The target is a putative sensory box-containing diguanylate cyclase from Gammaproteobacteria: MNHSKELLQSPLFQSVAGLAFESVMVTDVTDNHKNSVIIYVNQAFTDLTGYSADDVLGKTPGLLQGPETDKAETDRLSDDLKNNRTFHGSTINYRKDGTPFNIEWKVSPVMDGAKVTHYVAVQRAVG

The starting design is a 65-residue minibinder: PSFAGQSDDLSEEESERVLQKIVDLIGKIPNKTVQKLFATIVRLLVEDNPMLSRIFERLVAPIEQ

Computed backbone of the complex, before any changes:
């Protein structure tokens, strides 16, 4: 049973996360974080990227990447998450219509003791 | 006004009051995993503002024990 999904749909959580002006994405956890799937995005994510929640739920965050995405940054993200560190970086993501945009993004594991339960990513357009 | 990335004349005292209300709401969540999820979201949203980050970490520490 996925308690995280049920709780992420609670009125309290949606009220707080939905008011954030920065894009918020939450994923589940897998052994390889690249396979972790999106379980929540707020309205700011949709405003920024053009993707609705229906477009992205159950998919991986890699769907935002494209030809100019900086592989060195995504490799550094993988290393940080493997070591339970918060990642900070910048790259180029792509909107649903294919338009590239520069972002600054941060990704943090949500810890329950030594175990990661979720990943949270925030992003904002830069430049 | 938003916490994230804004400095529209919000005083340290006003920022603390708003952040305290958010921490109080987080603390009322019965599920600890969801509490930690909300705390992580807020932490990331305020991270680039040293004043807000310092205040948030002080206020949230008791409920993350």

The site spans target helices bearing Leu7, Leu8, Leu12, Phe13 and Val16, and strands bearing Val24, Val26, Val110, Val120 and Val122. Alongside these nonpolar residues, the target offers charged Glu104, Lys106 and Asp112. The binder meets this surface mainly through its third helix.

All structures and effects on binding here are computed, not measured. Each trial makes one or more swaps in the parent, the best binder so far.

## Trial 1: S2V

Problem: What does S2V do in the binder's opening loop?

Solution: Predicted binding is about the same, so the parent stays. Ser2 rests against target Phe21, whereas valine finds no steady partner, suggesting that this contact matters little.

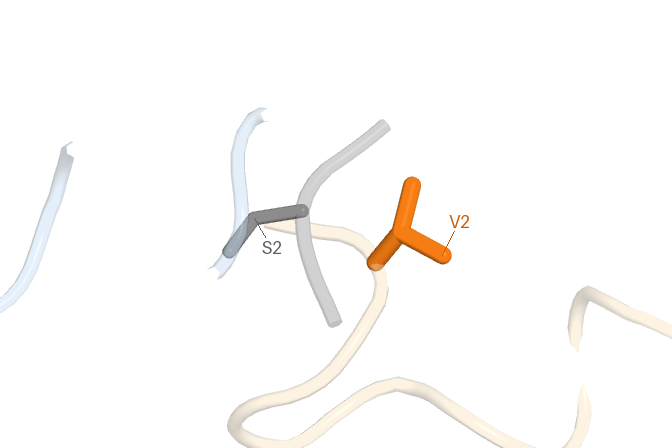
S2V, with no target residue near enough to draw; close-ups show old side chains in gray, new ones in orange and target residues in blue. In every panel, a dashed line is a polar contact in that particular model; only those that persist from model to model count as bonds in the text.

## Trial 2: K36R

Problem: How does K36R fare in helix 3?

Solution: Predicted binding holds level, and the swap is dropped. Either positive side chain forms a salt bridge with target Asp112. Arginine also packs against it, but binder Thr33 and Leu37 lose touch with target Thr117 and Val110, respectively.

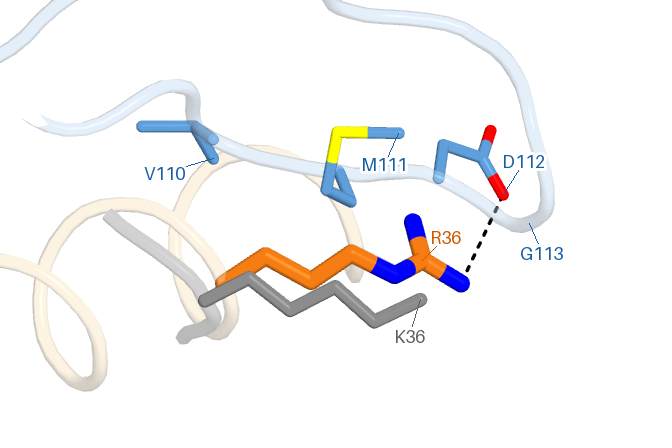
K36R beside target Val110, Met111 and Asp112.

## Trial 3: L25A+L37E

Problem: What follows from L25A+L37E, in helices 2 and 3?

Solution: The variant is predicted to bind far more weakly and cannot be placed reliably. In the parent, Leu25 only grazes target Leu12, while Leu37 nestles among target Leu8, Phe13, Val26 and Val110. Burying a charge there is probably costly, though the pair leaves each swap's share unknown.

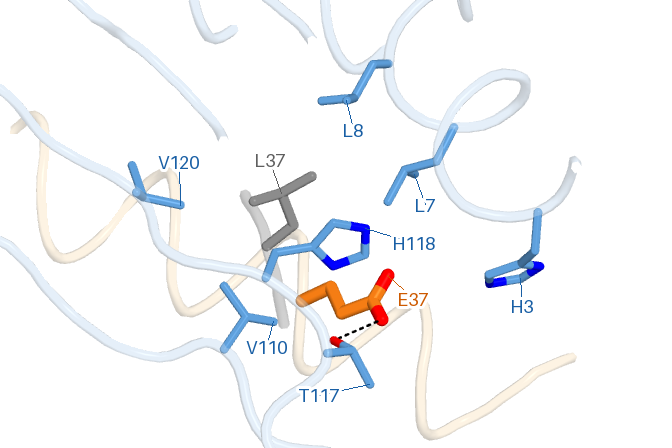
L37E with target Leu7, Leu8, Val110 and His118.

## Trial 4: L44R

Problem: What is the effect of L44R, farther along helix 3?

Solution: This design is predicted to bind more weakly. Binder Leu44 lies against target Ser108, Val120 and Val122 and makes a backbone hydrogen bond to target Lys106. The variant's pose is uncertain, but arginine's charge plausibly suits those valines poorly.

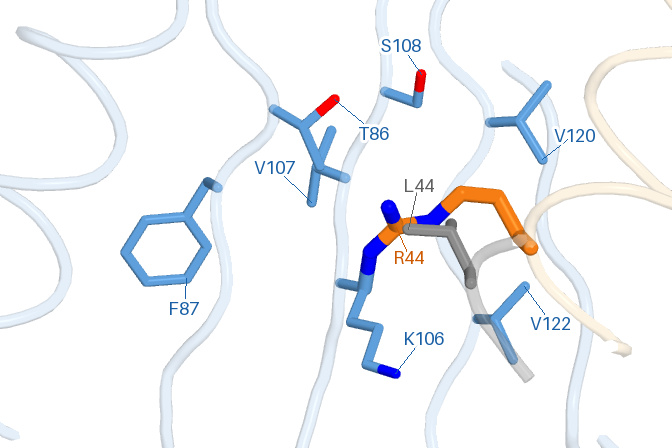
L44R near target Lys106, Ser108, Val120 and Val122.

## Trial 5: I41Y

Problem: How does the middle of helix 3 respond to I41Y?

Solution: With tyrosine, the design is predicted to bind more weakly, and no dependable pose emerges. Binder Ile41 fits against target Phe13, Val24 and Val120, a nonpolar patch that may lack room for a ring tipped with a hydroxyl.

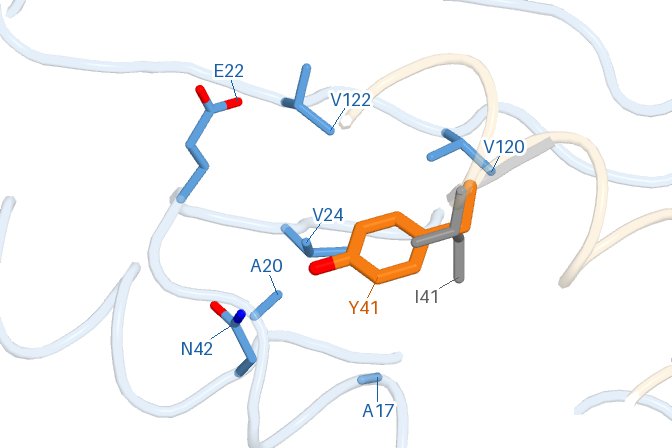
I41Y overlaid on the parent's pose, near target Ala20, Val24 and Val120.

## Trial 6: L37I

Problem: What happens when L37I moves a side-chain branch in helix 3?

Solution: The variant is predicted to bind more tightly and becomes the parent. Like leucine, Ile37 contacts target Leu8, Val26 and Val110, but here it trades target Phe13 for His118. Binder Leu44 also gains packing against target Lys106. Branching nearer the backbone may improve the fit while keeping the position hydrophobic.

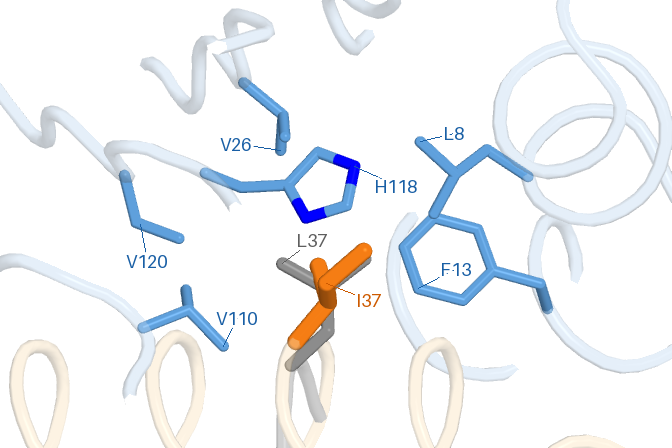
L37I among target Leu8, Phe13, Val26, Val110 and His118.

## Trial 7: F3K+E47Q

Problem: What comes of F3K+E47Q, in helices 1 and 3?

Solution: Predicted binding scarcely moves, and neither swap is kept. Binder position 3 has no steady target contact before or after. Binder Glu47 hydrogen-bonds to target His88 and pairs with target Lys106, whereas neutral glutamine only brushes target Thr86 and Lys106. The glutamate's interactions therefore look dispensable.

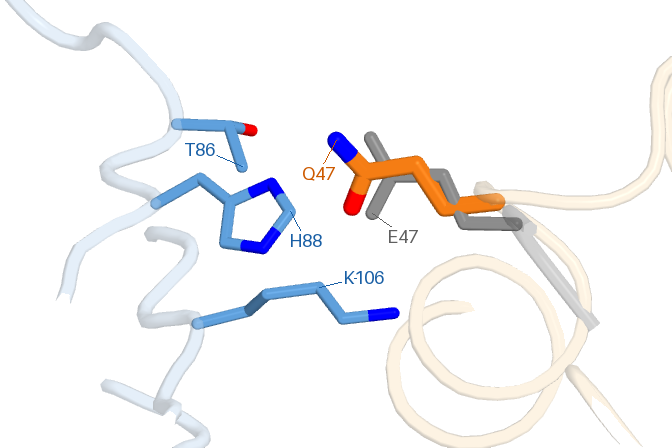
E47Q beside target Thr86, His88 and Lys106.

## Trial 8: F3H

Problem: What does F3H do in helix 1?

Solution: It leaves predicted binding much as it was and is set aside. Neither ring holds a lasting contact with the target, which may explain the tolerance.

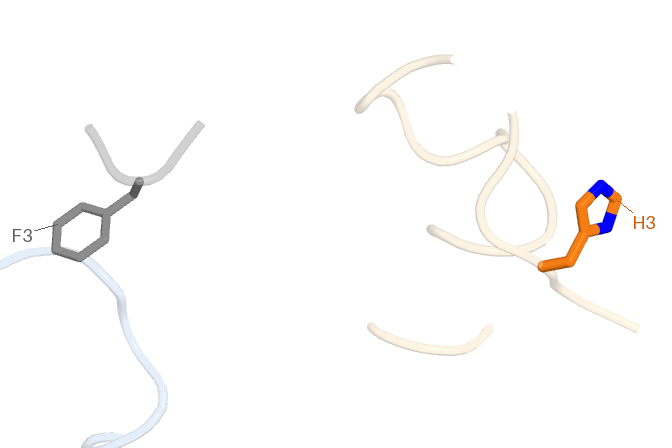
F3H, with no target residue within drawing range.

## Trial 9: V34P+L44Y

Problem: How does helix 3 take V34P+L44Y?

Solution: The design is predicted to bind far more weakly, with no trustworthy pose. In the parent, Val34 touches target Leu7, and Leu44 covers target Val120 and Val122. Proline could distort the helix and tyrosine could crowd the strands; either or both may be responsible.

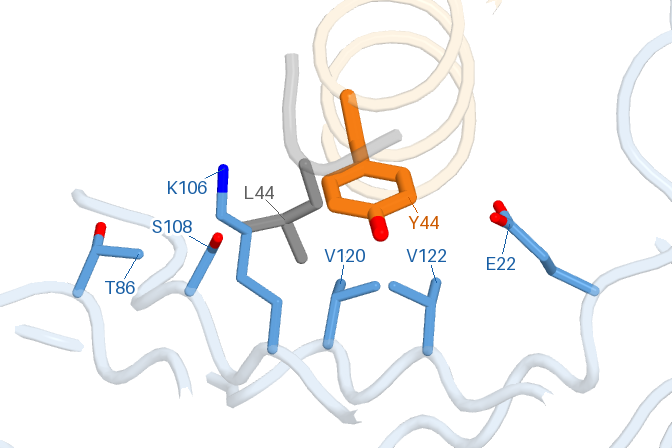
L44Y near target Lys106, Ser108, Val120 and Val122.

## Trial 10: T33V

Problem: What does T33V bring to the start of helix 3?

Solution: Predicted binding is essentially unchanged, so threonine stays. Both side chains skim target Ser4, Thr117 and His118, and valine also grazes target Asp112. With such light contact, exchanging a hydroxyl for a methyl seems unimportant.

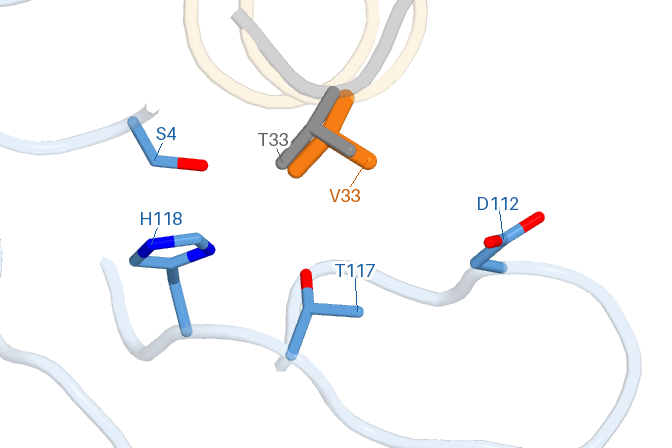
T33V with target Ser4, Asp112, Thr117 and His118.

## Trial 11: S2T+F38A

Problem: What results from S2T+F38A, in the opening loop and helix 3?

Solution: This variant is predicted to bind more tightly, and both swaps carry forward. Thr2 makes only a glancing new contact with target Phe21. Ala38 still meets target Phe13 and Val16, as phenylalanine does. Meanwhile, binder Val34 gains target Leu8 and Phe13, and binder Lys28 replaces Leu25 against target Leu12. Removing the ring may let its neighbours settle closer, but neither swap is tested alone.

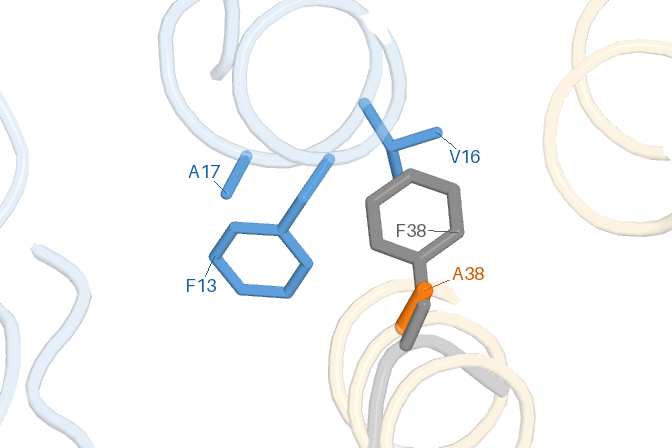
F38A facing target Phe13, Val16 and Ala17.

## Trial 12: A38M

Problem: What happens when A38M lengthens that helix 3 side chain?

Solution: The design is predicted to bind more weakly, so alanine stays. Methionine still reaches target Phe13 and Val16, but the contacts just gained by binder Lys28 and Val34 disappear. Its length may hinder the surrounding packing.

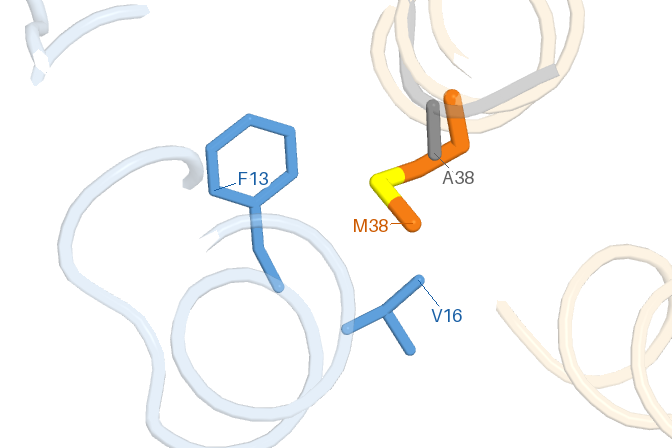
A38M facing target Phe13 and Val16.

## Trial 13: L25K+D48I

Problem: How does L25K+D48I fare, in helix 2 and the loop after helix 3?

Solution: The variant is predicted to bind more weakly. Binder Asp48 sits near like-charged target Glu104 but forms a salt bridge with target Lys106. Isoleucine exchanges this for packing on target Glu104, Val122 and Arg124. Binder Lys25 presses on target Leu12, while binder Lys28, Asn31 and Ile37 lose contacts with target leucines. Either set of losses could be the cause.

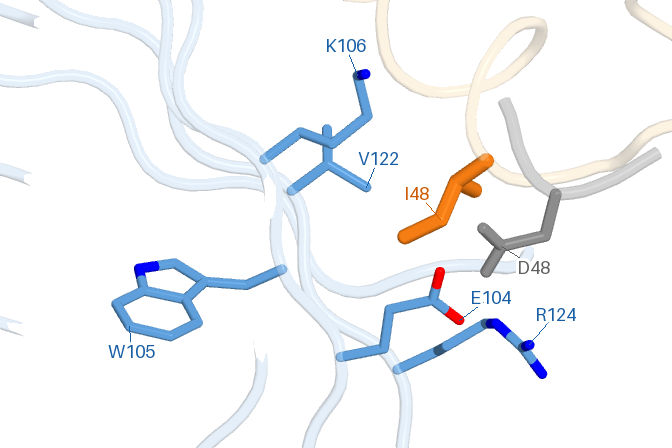
D48I near target Glu104, Lys106, Val122 and Arg124.

## Trial 14: T2M

Problem: What is the effect of T2M in the opening loop?

Solution: Predicted binding remains similar, and the parent stands. Methionine lacks even threonine's faint touch on target Phe21, again suggesting that this position contributes little.

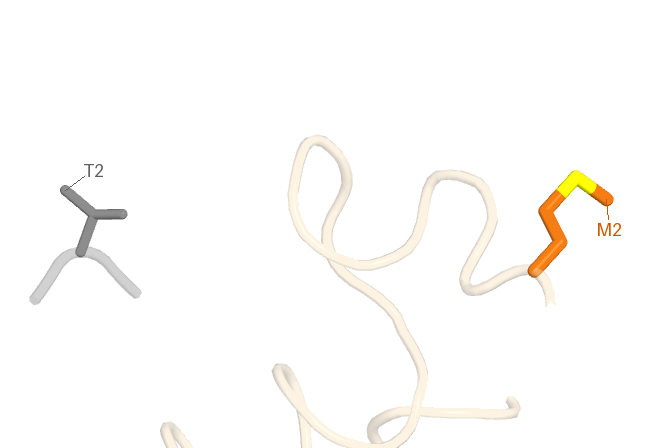
T2M, with no target residue close enough to show.

## Trial 15: L44N

Problem: What follows when L44N puts an amide in helix 3?

Solution: The design is predicted to bind far more weakly. Asparagine keeps the backbone hydrogen bond to target Lys106 and the contact with target Val122, and adds a hydrogen bond to target Ser108. However, packing against target Lys106, Ser108 and Val120 is lost. The new bond apparently cannot replace leucine's nonpolar coverage.

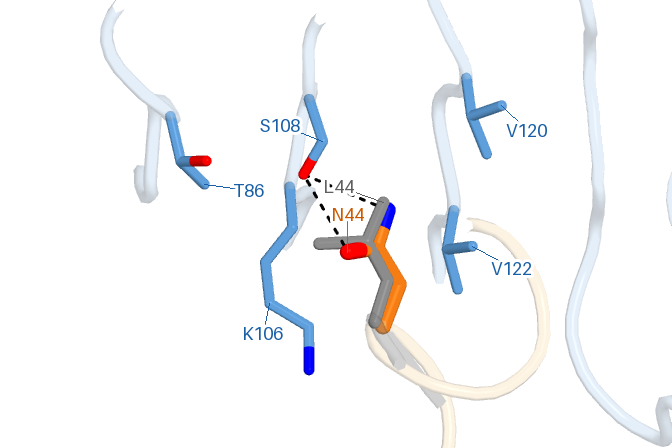
L44N among target Lys106, Ser108, Val120 and Val122.

## Trial 16: E47S

Problem: What does E47S do at the end of helix 3?

Solution: With serine, the design is predicted to bind more tightly and becomes the parent. A hydrogen bond to target His88 gives way to one with target Lys106. A short polar side chain may fit this edge more easily than glutamate or glutamine, with less flexibility to give up.

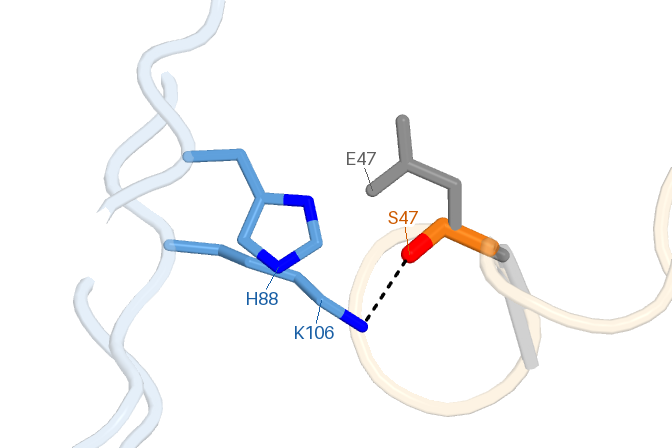
E47S beside target His88 and Lys106.

## Trial 17: I26A+A38L

Problem: What comes of I26A+A38L, in helices 2 and 3?

Solution: Predicted binding is comparable, and neither swap is kept. Binder position 26 loses its light touch on target Val16, while Leu38 retains alanine's contacts with target Phe13 and Val16. Shrinking one side chain may make room for the other, or leucine may simply fit better than methionine.

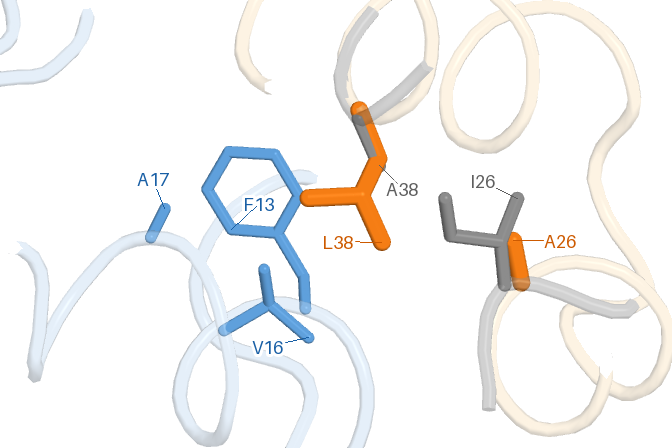
I26A+A38L with target Phe13, Val16 and Ala17.

## Trial 18: I37W+D48Y

Problem: How does I37W+D48Y fare, in helix 3 and the following loop?

Solution: This variant is predicted to bind far more weakly. Trp37 loses target Val26 but adds target Ser4, Leu8 and Ile39, plus a hydrogen bond to target His118. Tyr48 lies against target Glu104, Lys106 and Arg124, giving up aspartate's salt bridge. Crowding or the lost charge pair may outweigh the wider contact.

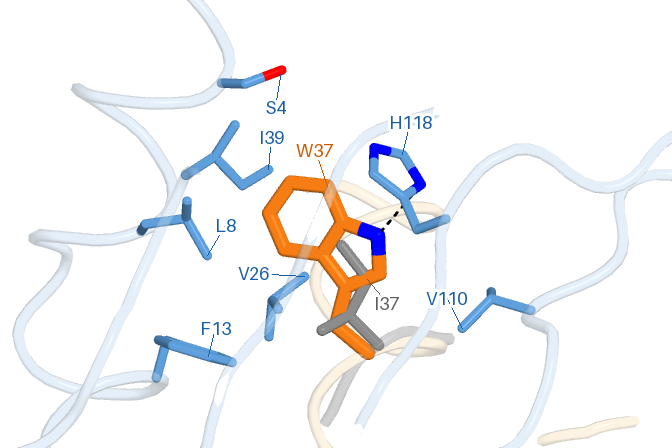
I37W among target Ser4, Leu8, Phe13, Ile39 and His118.

## Trial 19: S7F

Problem: What does S7F do in helix 1?

Solution: The design is predicted to bind more tightly, and the swap is kept. Neither serine nor phenylalanine steadily touches the target, so direct contact does not explain this. Binder Pro1 gains target Phe21, while binder Phe3 gains target Leu19 and a backbone hydrogen bond to target Glu22. The swap may reposition the binder's N-terminus.

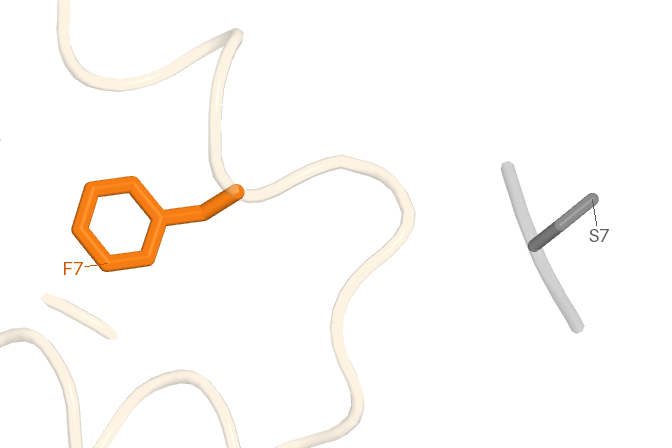
S7F, with no target residue near enough to appear.

## What the target favors

The best design overall carries S2T+S7F+L37I+F38A+E47S and is predicted to bind far more tightly than the start: PTFAGQFDDLSEEESERVLQKIVDLIGKIPNKTVQKIAATIVRLLVSDNPMLSRIFERLVAPIEQ

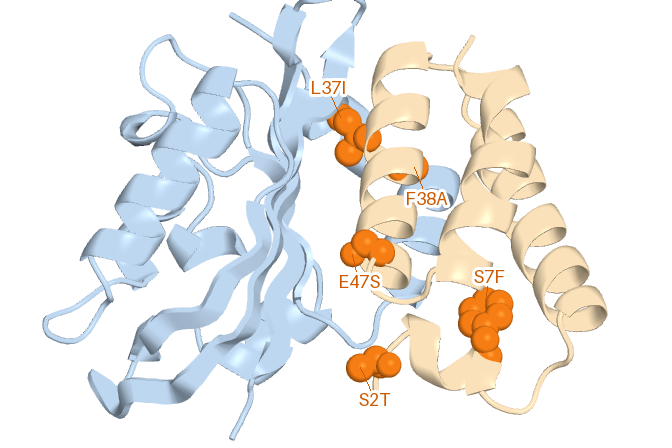
The final complex, with the target pale blue, the binder pale orange and side chains that differ from the start as orange spheres.

The predictions favor an interface carried by medium-sized aliphatic side chains on binder helix 3. Ile37 covers target Phe13, Val26, Val110 and His118; Ile41 covers target Phe13, Val24 and Val120; and Leu44 covers target Ser108, Val120 and Val122. At binder position 38, alanine is preferred to methionine, although leucine is tolerated alongside I26A.

At the polar edge, the favored design meets target Lys106 with a hydrogen bond from Ser47 and a salt bridge from Asp48. Binder Phe7 appears to help indirectly, while positions 2, 3, 33 and 36 seem tolerant of the swaps tried.

The predictions argue against arginine or asparagine at binder position 44 and tyrosine at 41. Less certainly, because these swaps come in pairs, they discourage charge or a large ring at 37, proline at 34, tyrosine at 44 and replacing Asp48. Extra contacts seem a poor trade when they cost the close nonpolar fit along helix 3.